The starting design is a 63-residue minibinder that lays its second and third helices, and the loops at either end of that pair, against a DUF664 domain-containing protein from Chloroflexota. The structures and outcomes that follow are all model predictions, and none has been measured in an experiment.

The target sequence is: MPTPEERQKLIKKIRQFPSRLRQAVQDLSPEQLTTRVDPHEWTIAQIVHHLADAHMNAYYRFKRILLEDNPHIPPFDQDLWATTPEATKAELHDSLTLLAGLHHHWAYLMENIPDTDWLRPAHHRQIGDVILYDVLYSYAQHGEEHLEQIQAIRHAGAF

The binder starts as: MSEKQRELVKIAIEFLKKYKTYTKKLIKKYLKKEIEAIKNASDEEFKEKLIYILKMSLLPDLQ

Here is the predicted structure of the unmutated complex.
């Protein structure tokens, strides 16, 4: 069972993620945000819009696990979701604003649920059984991985 | 790390490469950070925790 201290570290990452993301991208021009430095990777703009989409799905998954009895985690096709017009544009304002509100809202919920609720189960078709704590762990790490990806693109492009 | 643990990490990197949209270099960097806390575990405990790390890394990406 994860400790309250381990959980609080992850919640802090969730709470702080939008400001860390904004810091990572706020100095970049529209050209830099849409430059594809590797043909097999997203652009920085695509990563930011993906984060908005993915973390909306994460919040929805989190609420279902909290409120339903052992739900199936809904599917999320990140490549398909990345194909719509808003997911490739250079302007980041809407996605960053959405993430700021979402993560503060989400972190408040996380800080105010009972300890035993973190053990609530769900089922993922490909991963199997998980608990609510696993969703927190996974999406805190998901944010860190994409921040690292953004830094790697910045270095590769000499931004 | 033991020889068994190093082999497990090698297998894990190849497995994640099938699903991740970013480079093998970044996958290795992520795994290095995650396994640092478990590098002194027994081989059995290391394997169990590595499987958890893999599952959690893929949870956001899988359908």
């Amino acid at each position: 069972m994860p400790t309250p201290e381990e959980r609080q570290k992850l919640i802090k990452k969730i709470r702080q993620f939008p400001s860390r993301l904004r810091q990572a991208v706020q100095d970049l021009s529209p050209e830099q945000l849409t430059t594809r430095v590797d043909p097999h990777e997203w652009t920085i703009a695509q990563i930011v819009h993906h984060l908005a989409d993915a973390h909306m799905n994460a919040y929805y998954r989190f609420k279902r696990i909290l409120l339903e009895d052992n739900p199936h985690i809904p599917p999320f096709d990140q490549d398909l979701w990345a194909t719509t017009p808003e997911a490739t544009k250079a302007e980041l304002h809407d996605s960053l604003t959405l993430l700021a509100g979402l993560h503060h809202h989400w972190a408040y919920l996380m800080e105010n649920i009972p300890d035993t609720d973190w053990l609530r189960p769900a089922h993922h078709r490909q991963i199997g059984d998980v608990i609510l704590y696993d969703v927190l762990y996974s999406y805190a790490q998901h944010g860190e991985e994409h921040l690292e990806q953004i830094q790697a693109i910045r270095h590769a492009g000499a931004f | 790390m033991s020889e068994k643990q190093r082999e497990l990490v090698k297998i894990a990197i190849e497995f994640l490469k099938k699903y991740k949209t970013y480079t093998k270099k970044l996958i290795k960097k992520y795994l290095k950070k995650e396994i640092e806390a478990i590098k002194n575990a027994s081989d059995e405990e290391f394997k169990e925790k590595l499987i958890y790390i893999l599952k959690m890394s893929l949870l956001p990406d899988l359908q």

In the binder's third helix, Tyr52, Met56, Leu59 and Pro60 lie along a target helix, from Asp134 to His142. The binder's second helix and the loop before it meet a more acidic stretch, forming salt bridges with target Glu145 and Glu148. Each round makes substitutions in the best design so far, the incumbent, and is compared with it.

What does Met56→His + Pro60→Asp + Asp61→Glu do? It is predicted to weaken binding sharply, and the binder no longer has a reliable placement. Met56 had rested against target Asp134 and Tyr137, and Pro60 against Ser138, Tyr139 and His142. Burying polar or charged groups there is probably costly, since they must shed water. The starting design stays.

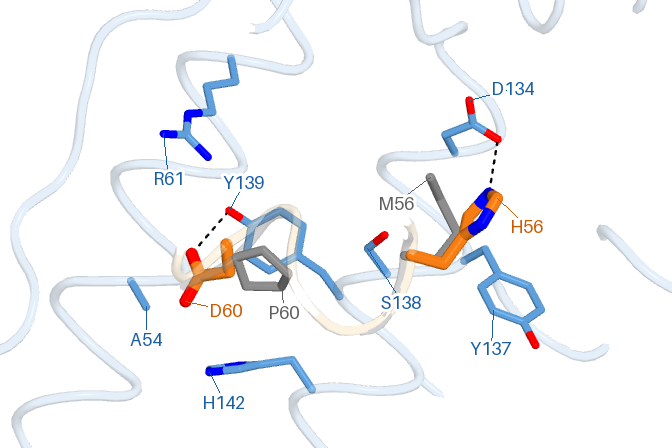
Pro60→Asp and Met56→His near target Tyr137, Ser138 and His142, with old side chains gray, new ones orange and target residues blue. Dashes in these pictures mark polar contacts in a single prediction; the text goes by what most predictions agree on, which may be fewer bonds.

How does Leu59→Ala + Leu62→Ala fare? The result is a predicted loss. Leu59 had nestled against target His124, Val135 and Ser138, where alanine makes only glancing contact. Ala62 still reaches target Gln126 but lets go of Ile127. Shorter side chains presumably leave this partly nonpolar patch underfilled.

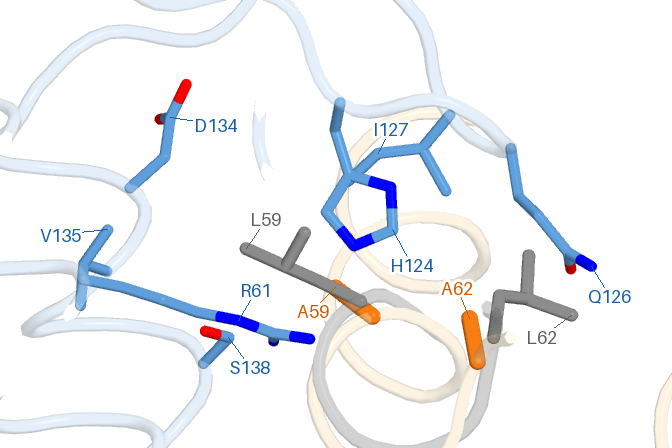
Leu59→Ala and Leu62→Ala beside target His124, Gln126, Ile127 and Val135.

What about Tyr30→Gln + Leu59→Phe? The pair is predicted to strengthen binding and becomes the incumbent. Phe59 keeps leucine's packing partners and extends to target Ile73, Val130 and Tyr139. Where Tyr30 only leaned on target Glu145, glutamine also hydrogen-bonds to its backbone and to Glu148. Fuller packing and added hydrogen bonds could both contribute, apparently outweighing the lost salt bridge from binder Lys29 to Glu148.

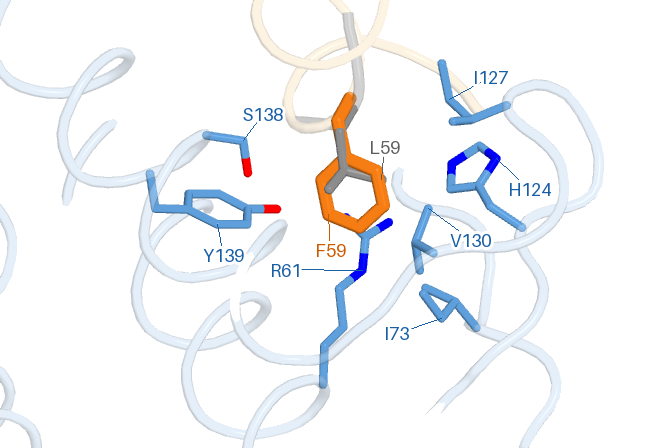
Leu59→Phe among target Ile73, His124, Val130 and Tyr139.

Where does Gln30→Tyr + Glu34→Tyr + Asp61→Arg lead? It leads to a predicted loss. The restored Tyr30 gives up glutamine's hydrogen bonds, and Tyr34 drops those that glutamate made to target Tyr137 and Gln141. Arg61 on the binder does form a salt bridge with target Glu145, but binder Lys20 trades its own for one with Asp79. The lost hydrogen bonds are a plausible cause.

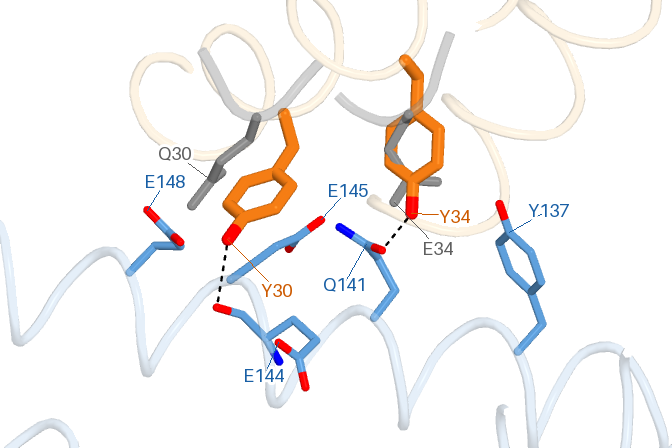
Gln30→Tyr and Glu34→Tyr facing target Tyr137, Gln141, Glu145 and Glu148.

How does Tyr22→Gln + Asp61→Tyr + Gln63→Ala compare? It brings a predicted gain, and all three substitutions carry forward. In the loop, Gln22 reaches target Glu41 and Trp42 and hydrogen-bonds to Gln149 and the Trp42 backbone. Tyr61 replaces an acid with a ring that lies against target His142 and hydrogen-bonds to Glu145, a sensible match for this acidic surface. Ala63 loses a backbone hydrogen bond to target Gln126. Elsewhere, binder Lys20 switches from Glu145 to Asp79, and Gln30 gives up its hydrogen bonds.

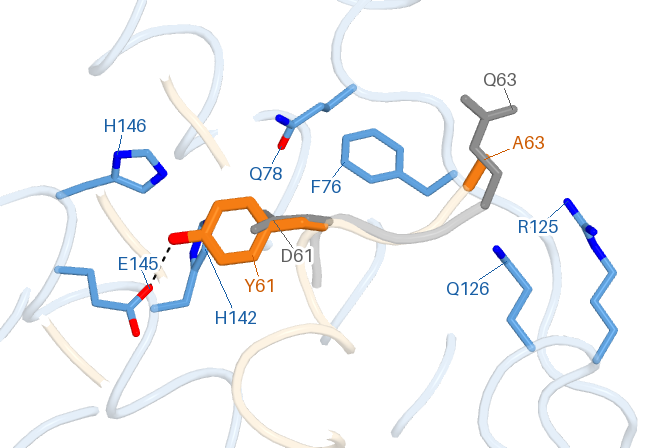
Gln63→Ala and Asp61→Tyr near target Gln126, His142 and Glu145.

What happens with Lys20→Glu + Thr21→Ser + Ile53→Phe? The predicted loss is large. Position 20 exchanges its salt bridge with target Asp79 for a close approach of two negative charges, the likeliest source of trouble. Ser21 also loses threonine's contact with target His40, while Phe53 only brushes the surface, much as isoleucine did.

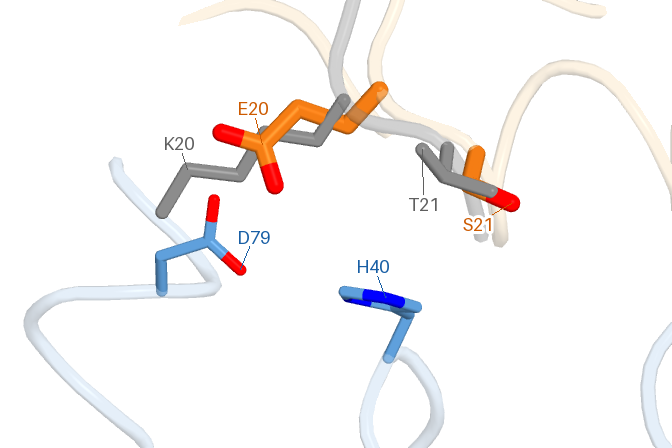
Lys20→Glu and Thr21→Ser beside target His40 and Asp79.

And Gln22→Val + Pro60→Ser + Leu62→Ala? This set is predicted to weaken binding. Valine's side chain cannot hydrogen-bond, and position 22 loses its hold on target Glu41, Trp42 and Gln149. Ala62 withdraws from target His124 and just grazes Gln126. Ser60 has the same neighbours as proline, so any cost there does not show in the contacts.

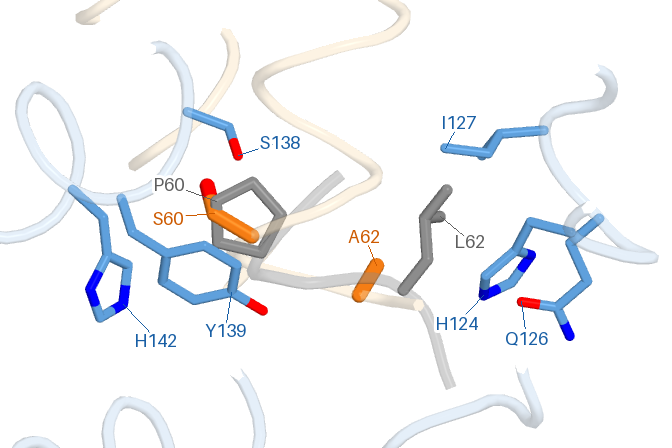
Pro60→Ser and Leu62→Ala near target His124, Gln126, Ser138 and His142.

What comes of Gln22→Asn + Glu34→Arg + Leu62→Met? Predicted binding falls steeply. The loop rearranges: Asn22 turns from target Gln149 to Asp79, and binder Lys20 loses its salt bridge there. Arg34 exchanges a hydrogen bond to target Tyr137 for a salt bridge with Glu145, and Met62 shifts from target His124 to Ile127. With so many contacts traded, the size of the loss has no clear explanation.

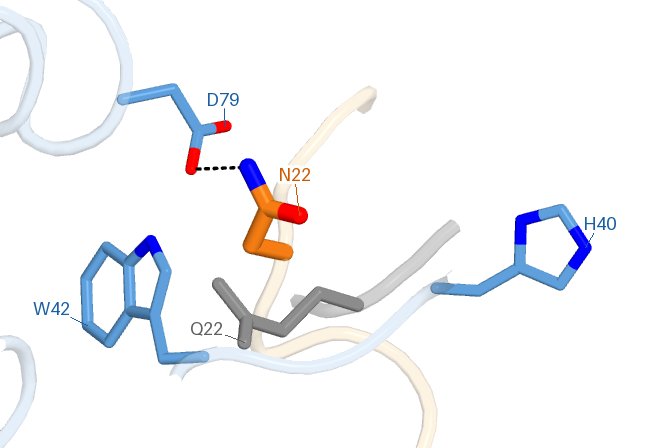
Gln22→Asn near target His40, Trp42 and Asp79, with the old binder laid onto the new pose.

How does the design take Gln22→Lys + Met56→Ala? The predicted loss is severe, with no dependable pose for the complex. Gln22 had tied the loop to target Trp42 and Gln149, while Met56 covered Asp134 and Tyr137. Alanine would leave much of that surface bare, but two separate parts of the interface change at once, so the blame cannot be divided.

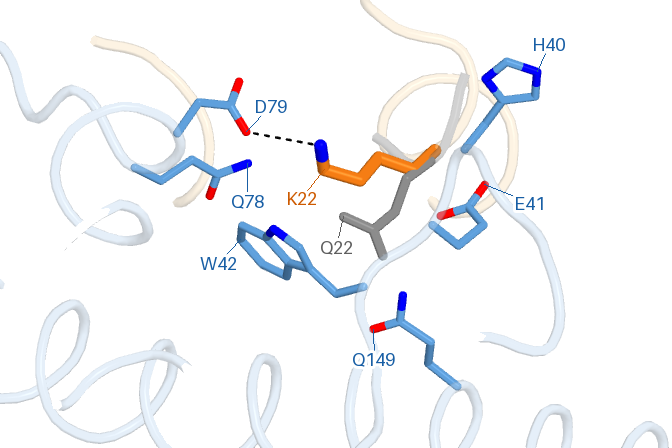
Gln22→Lys near target Glu41, Trp42, Asp79 and Gln149.

What is the effect of Lys29→Asn + Lys33→Tyr? Predicted binding is essentially unchanged, and the incumbent stays. Lys29 had hardly reached target Glu148, and asparagine makes no lasting contact. Tyr33 gives up lysine's salt bridge with the same glutamate. That bridge seems to be worth little, as is common for ion pairs exposed to water.

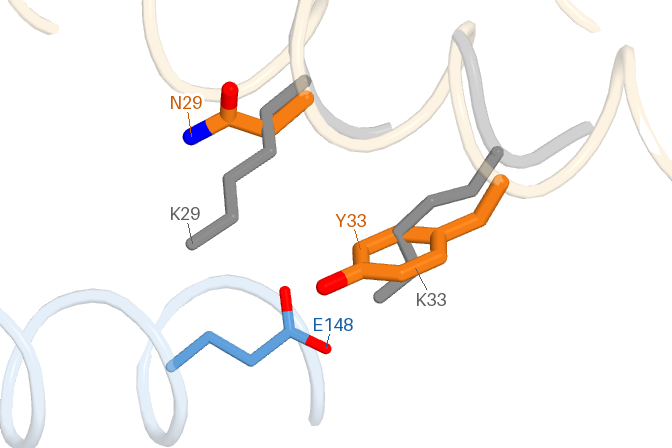
Lys33→Tyr and Lys29→Asn beside target Glu148.

What does Gln22→Lys + Leu62→Ile bring? It is predicted to weaken binding greatly. Lys22 loses glutamine's hydrogen bonds to target Trp42 and Gln149 and puts its positive charge near Arg36, so even this largely acidic region has a spot that may repel lysine. The loop regroups around target Asp79 without the salt bridge from binder Lys20. Ile62 touches target Gln126 and Ile127 but leaves His124.

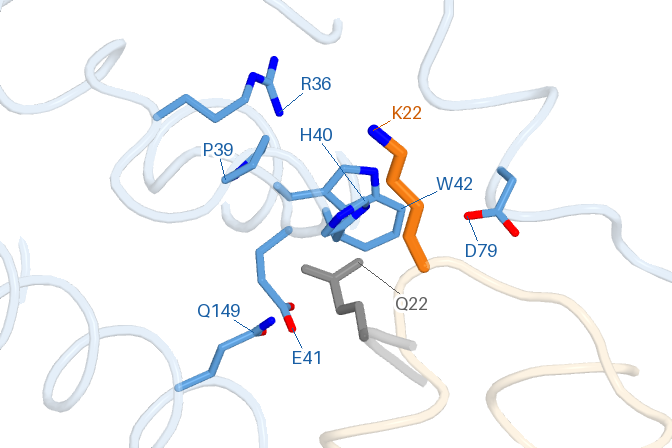
Gln22→Lys among target Arg36, Trp42, Asp79 and Gln149.

How does Glu34→Gln + Tyr52→Phe turn out? Conservative as both substitutions are, the predicted loss is large. Phe52 still lies against target Tyr137, but without a hydroxyl it cannot hydrogen-bond to Asp134. Gln34 loses glutamate's hydrogen bond to Tyr137 and finds no stable partner. These polar links may help hold the two helices in place, though binder Lys20 also parts from target Asp79.

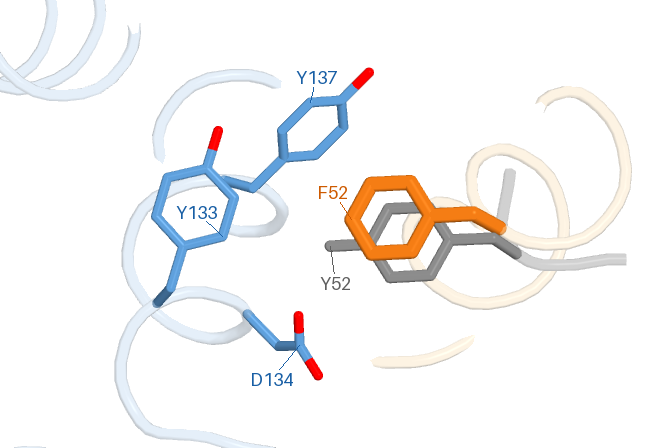
Tyr52→Phe beside target Tyr133, Asp134 and Tyr137.

What about Leu26→Phe + Tyr52→Trp + Pro60→Ser? The outcome is a heavy predicted loss. Trp52 spreads over target Tyr133 and Tyr137 but, like phenylalanine, makes no hydrogen bond to Asp134, which suggests that ring area is no substitute for the hydroxyl. Phe26 moves from target Gln149 to Glu145, and binder Gln22 loses Gln149 too. Ser60 again keeps proline's neighbours.

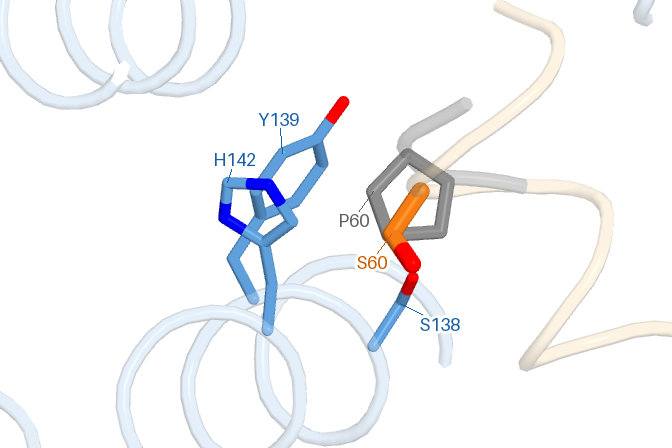
Pro60→Ser against target Ser138, Tyr139 and His142.

Where does Phe59→His + Leu62→Ile leave the design? Binding is predicted to be much weaker. His59 hydrogen-bonds to target Ser138 but loses contact with Ile73 and His124. Ile62 keeps leucine's contacts, adding target Ile127 and a backbone hydrogen bond to Phe76, so suspicion falls on histidine. A large nonpolar side chain at 59 would fit the results with alanine, leucine and phenylalanine as well.

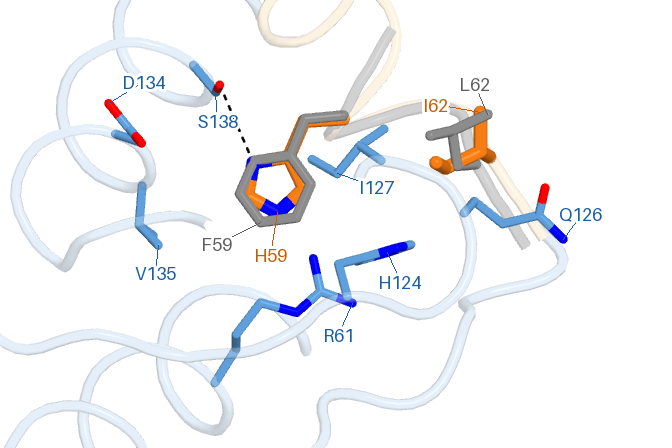
Phe59→His and Leu62→Ile near target His124, Ile127, Val135 and Ser138.

What happens with Ile35→Ala + Pro60→Ala + Leu62→Ile? The predicted gain is large, and this design takes over as the incumbent. Position 35 has no regular contact with the target before or after, Ala60 keeps proline's neighbours, and Ile62 leaves target His124 and Gln126 to skim Phe76. The substituted residues' own contacts therefore explain little.

Around them, binder Ala63 now makes backbone hydrogen bonds with target Arg61, Phe76 and His124. Binder Thr21 hydrogen-bonds to target Gln78 and Asp79 as Lys20 lets go, although that loop arrangement has also appeared in losing designs. Alanine suits a helix better than proline and may let the binder's tail settle, but no variant tests it alone.

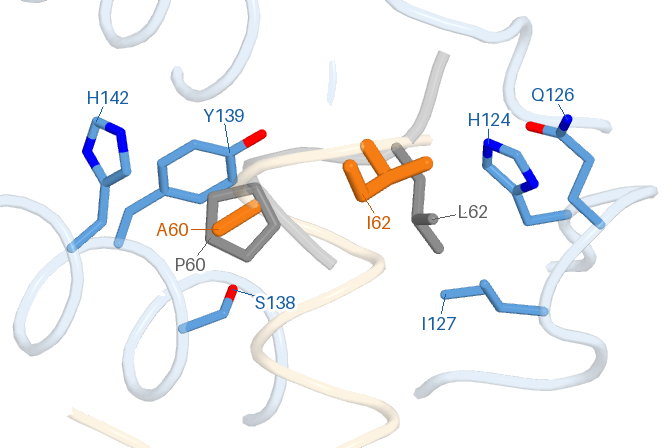
Pro60→Ala and Leu62→Ile near target His124, Gln126, Ser138, Tyr139 and His142.

How does Lys25→Arg + Tyr61→His fare? It is predicted to weaken binding. Arg25 keeps lysine's salt bridge with target Asp38 and adds one with Glu41. His61 reproduces tyrosine's contacts with target Gln78, His142, Glu145 and His146. The contacts do not account for the loss, and evidently an extra salt bridge is no guarantee of a predicted gain.

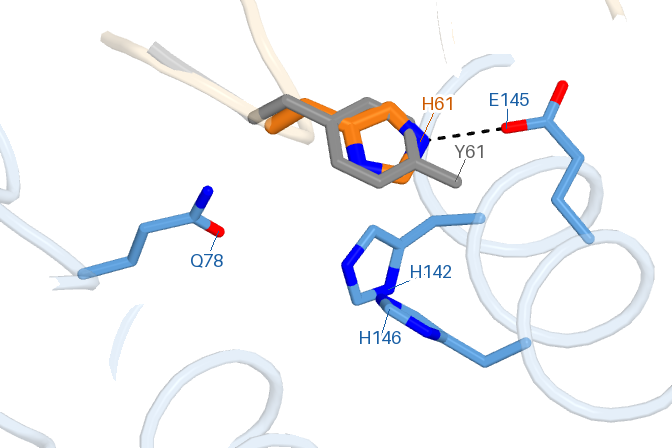
Tyr61→His among target Gln78, His142, Glu145 and His146.

And Gln30→Tyr + Ala63→Arg? A large predicted loss follows, and the binder shifts on the target. Tyr30 leaves target Glu145 and Glu148 for Gln141. Arg63 reaches target Tyr139 but loses the backbone hydrogen bonds to Phe76 and His124, perhaps because a long side chain cannot fit where alanine sat. At the far end, binder Thr21 loses its hydrogen bonds too.

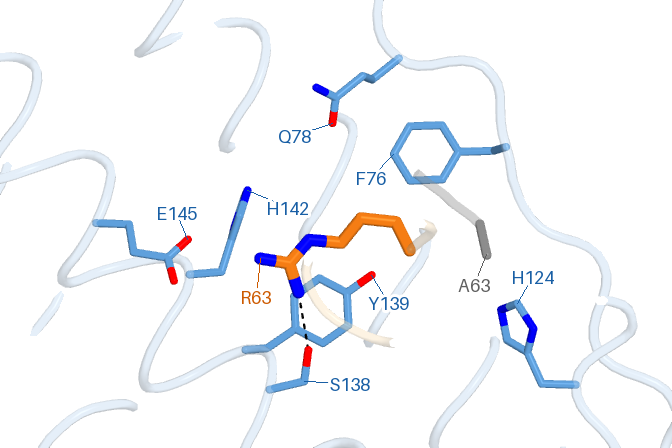
Ala63→Arg near target Phe76, His124, Tyr139 and His142.

What does Tyr52→Lys + Met56→Gln + Ala60→Glu do? Predicted binding drops drastically, and no convincing pose remains. The original residues formed a largely nonpolar stripe along the third helix, covering the target from Asp134 to His142. All three replacements are strongly polar, and glutamate probably also crowds the space that alanine occupied.

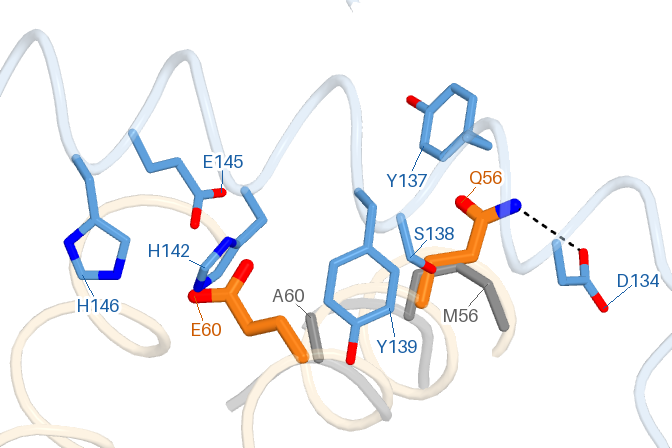
Ala60→Glu and Met56→Gln along target Asp134, Tyr137, Ser138 and His142.

What comes of Gln22→His + Lys55→Ile + Ala63→His? The set is predicted to weaken binding substantially. His63 makes extensive new contacts, including target His50 and Ala54 and hydrogen bonds to Gln78 and Tyr139. However, His22 leaves target Trp42, binder Thr21 loses its hydrogen bonds, and Ile55 gives up lysine's packing against target Ile127 and its bond to the Asp129 backbone. Those losses may outweigh the additions, or burying histidine may carry its own cost.

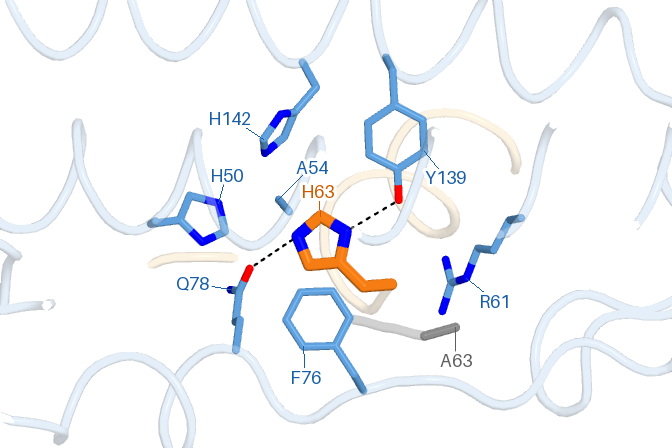
Ala63→His among target His50, Ala54, Phe76, Gln78 and Tyr139.

The best design overall is the one made by Ile35→Ala + Pro60→Ala + Leu62→Ile, which also inherits Gln22, Gln30, Phe59, Tyr61 and Ala63. It is predicted to bind far more strongly than the start, with a confidently modelled interface.

Its sequence is: MSEKQRELVKIAIEFLKKYKTQTKKLIKKQLKKEAEAIKNASDEEFKEKLIYILKMSLFAYIA

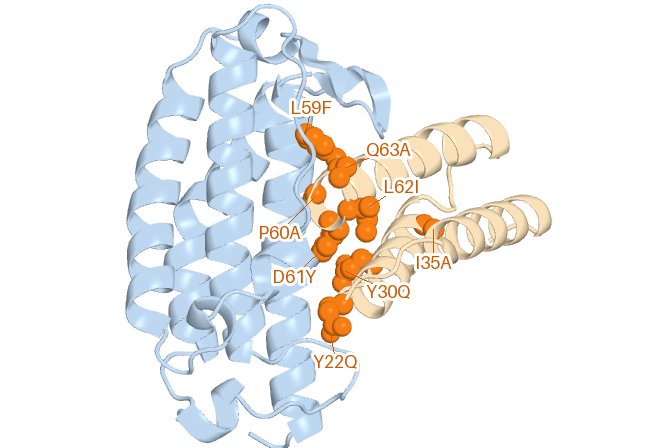
The whole final complex, with the target pale blue, the binder pale orange and side chains that differ from the start as orange spheres.

So what does this target want? Since substitutions always came in groups, preferences at single positions are inferences. The predictions favor a mostly nonpolar face on the binder's third helix: Tyr52 with its hydroxyl on target Asp134, Met56 across Asp134 and Tyr137, Phe59 against His124, Ile127 and Val135, and a small Ala60 against Ser138, Tyr139 and His142. Next they favor Tyr61 reaching target Glu145, and an Ala63 that lets the binder's final stretch of backbone hydrogen-bond to the target.

Around that core, they favor polar partners: binder Gln30 for target Glu145 and Glu148, Glu34 for Tyr137, and a loop of Thr21, Gln22 and Thr23 for Trp42, Gln78 and Asp79. The salt bridge from binder Lys33 appears dispensable. The predictions argue against polar or charged replacements at binder positions 56, 59 and 60, losing the tyrosine hydroxyl at 52, bulk at 30 or 63, and like charges beside target Asp79 or Arg36.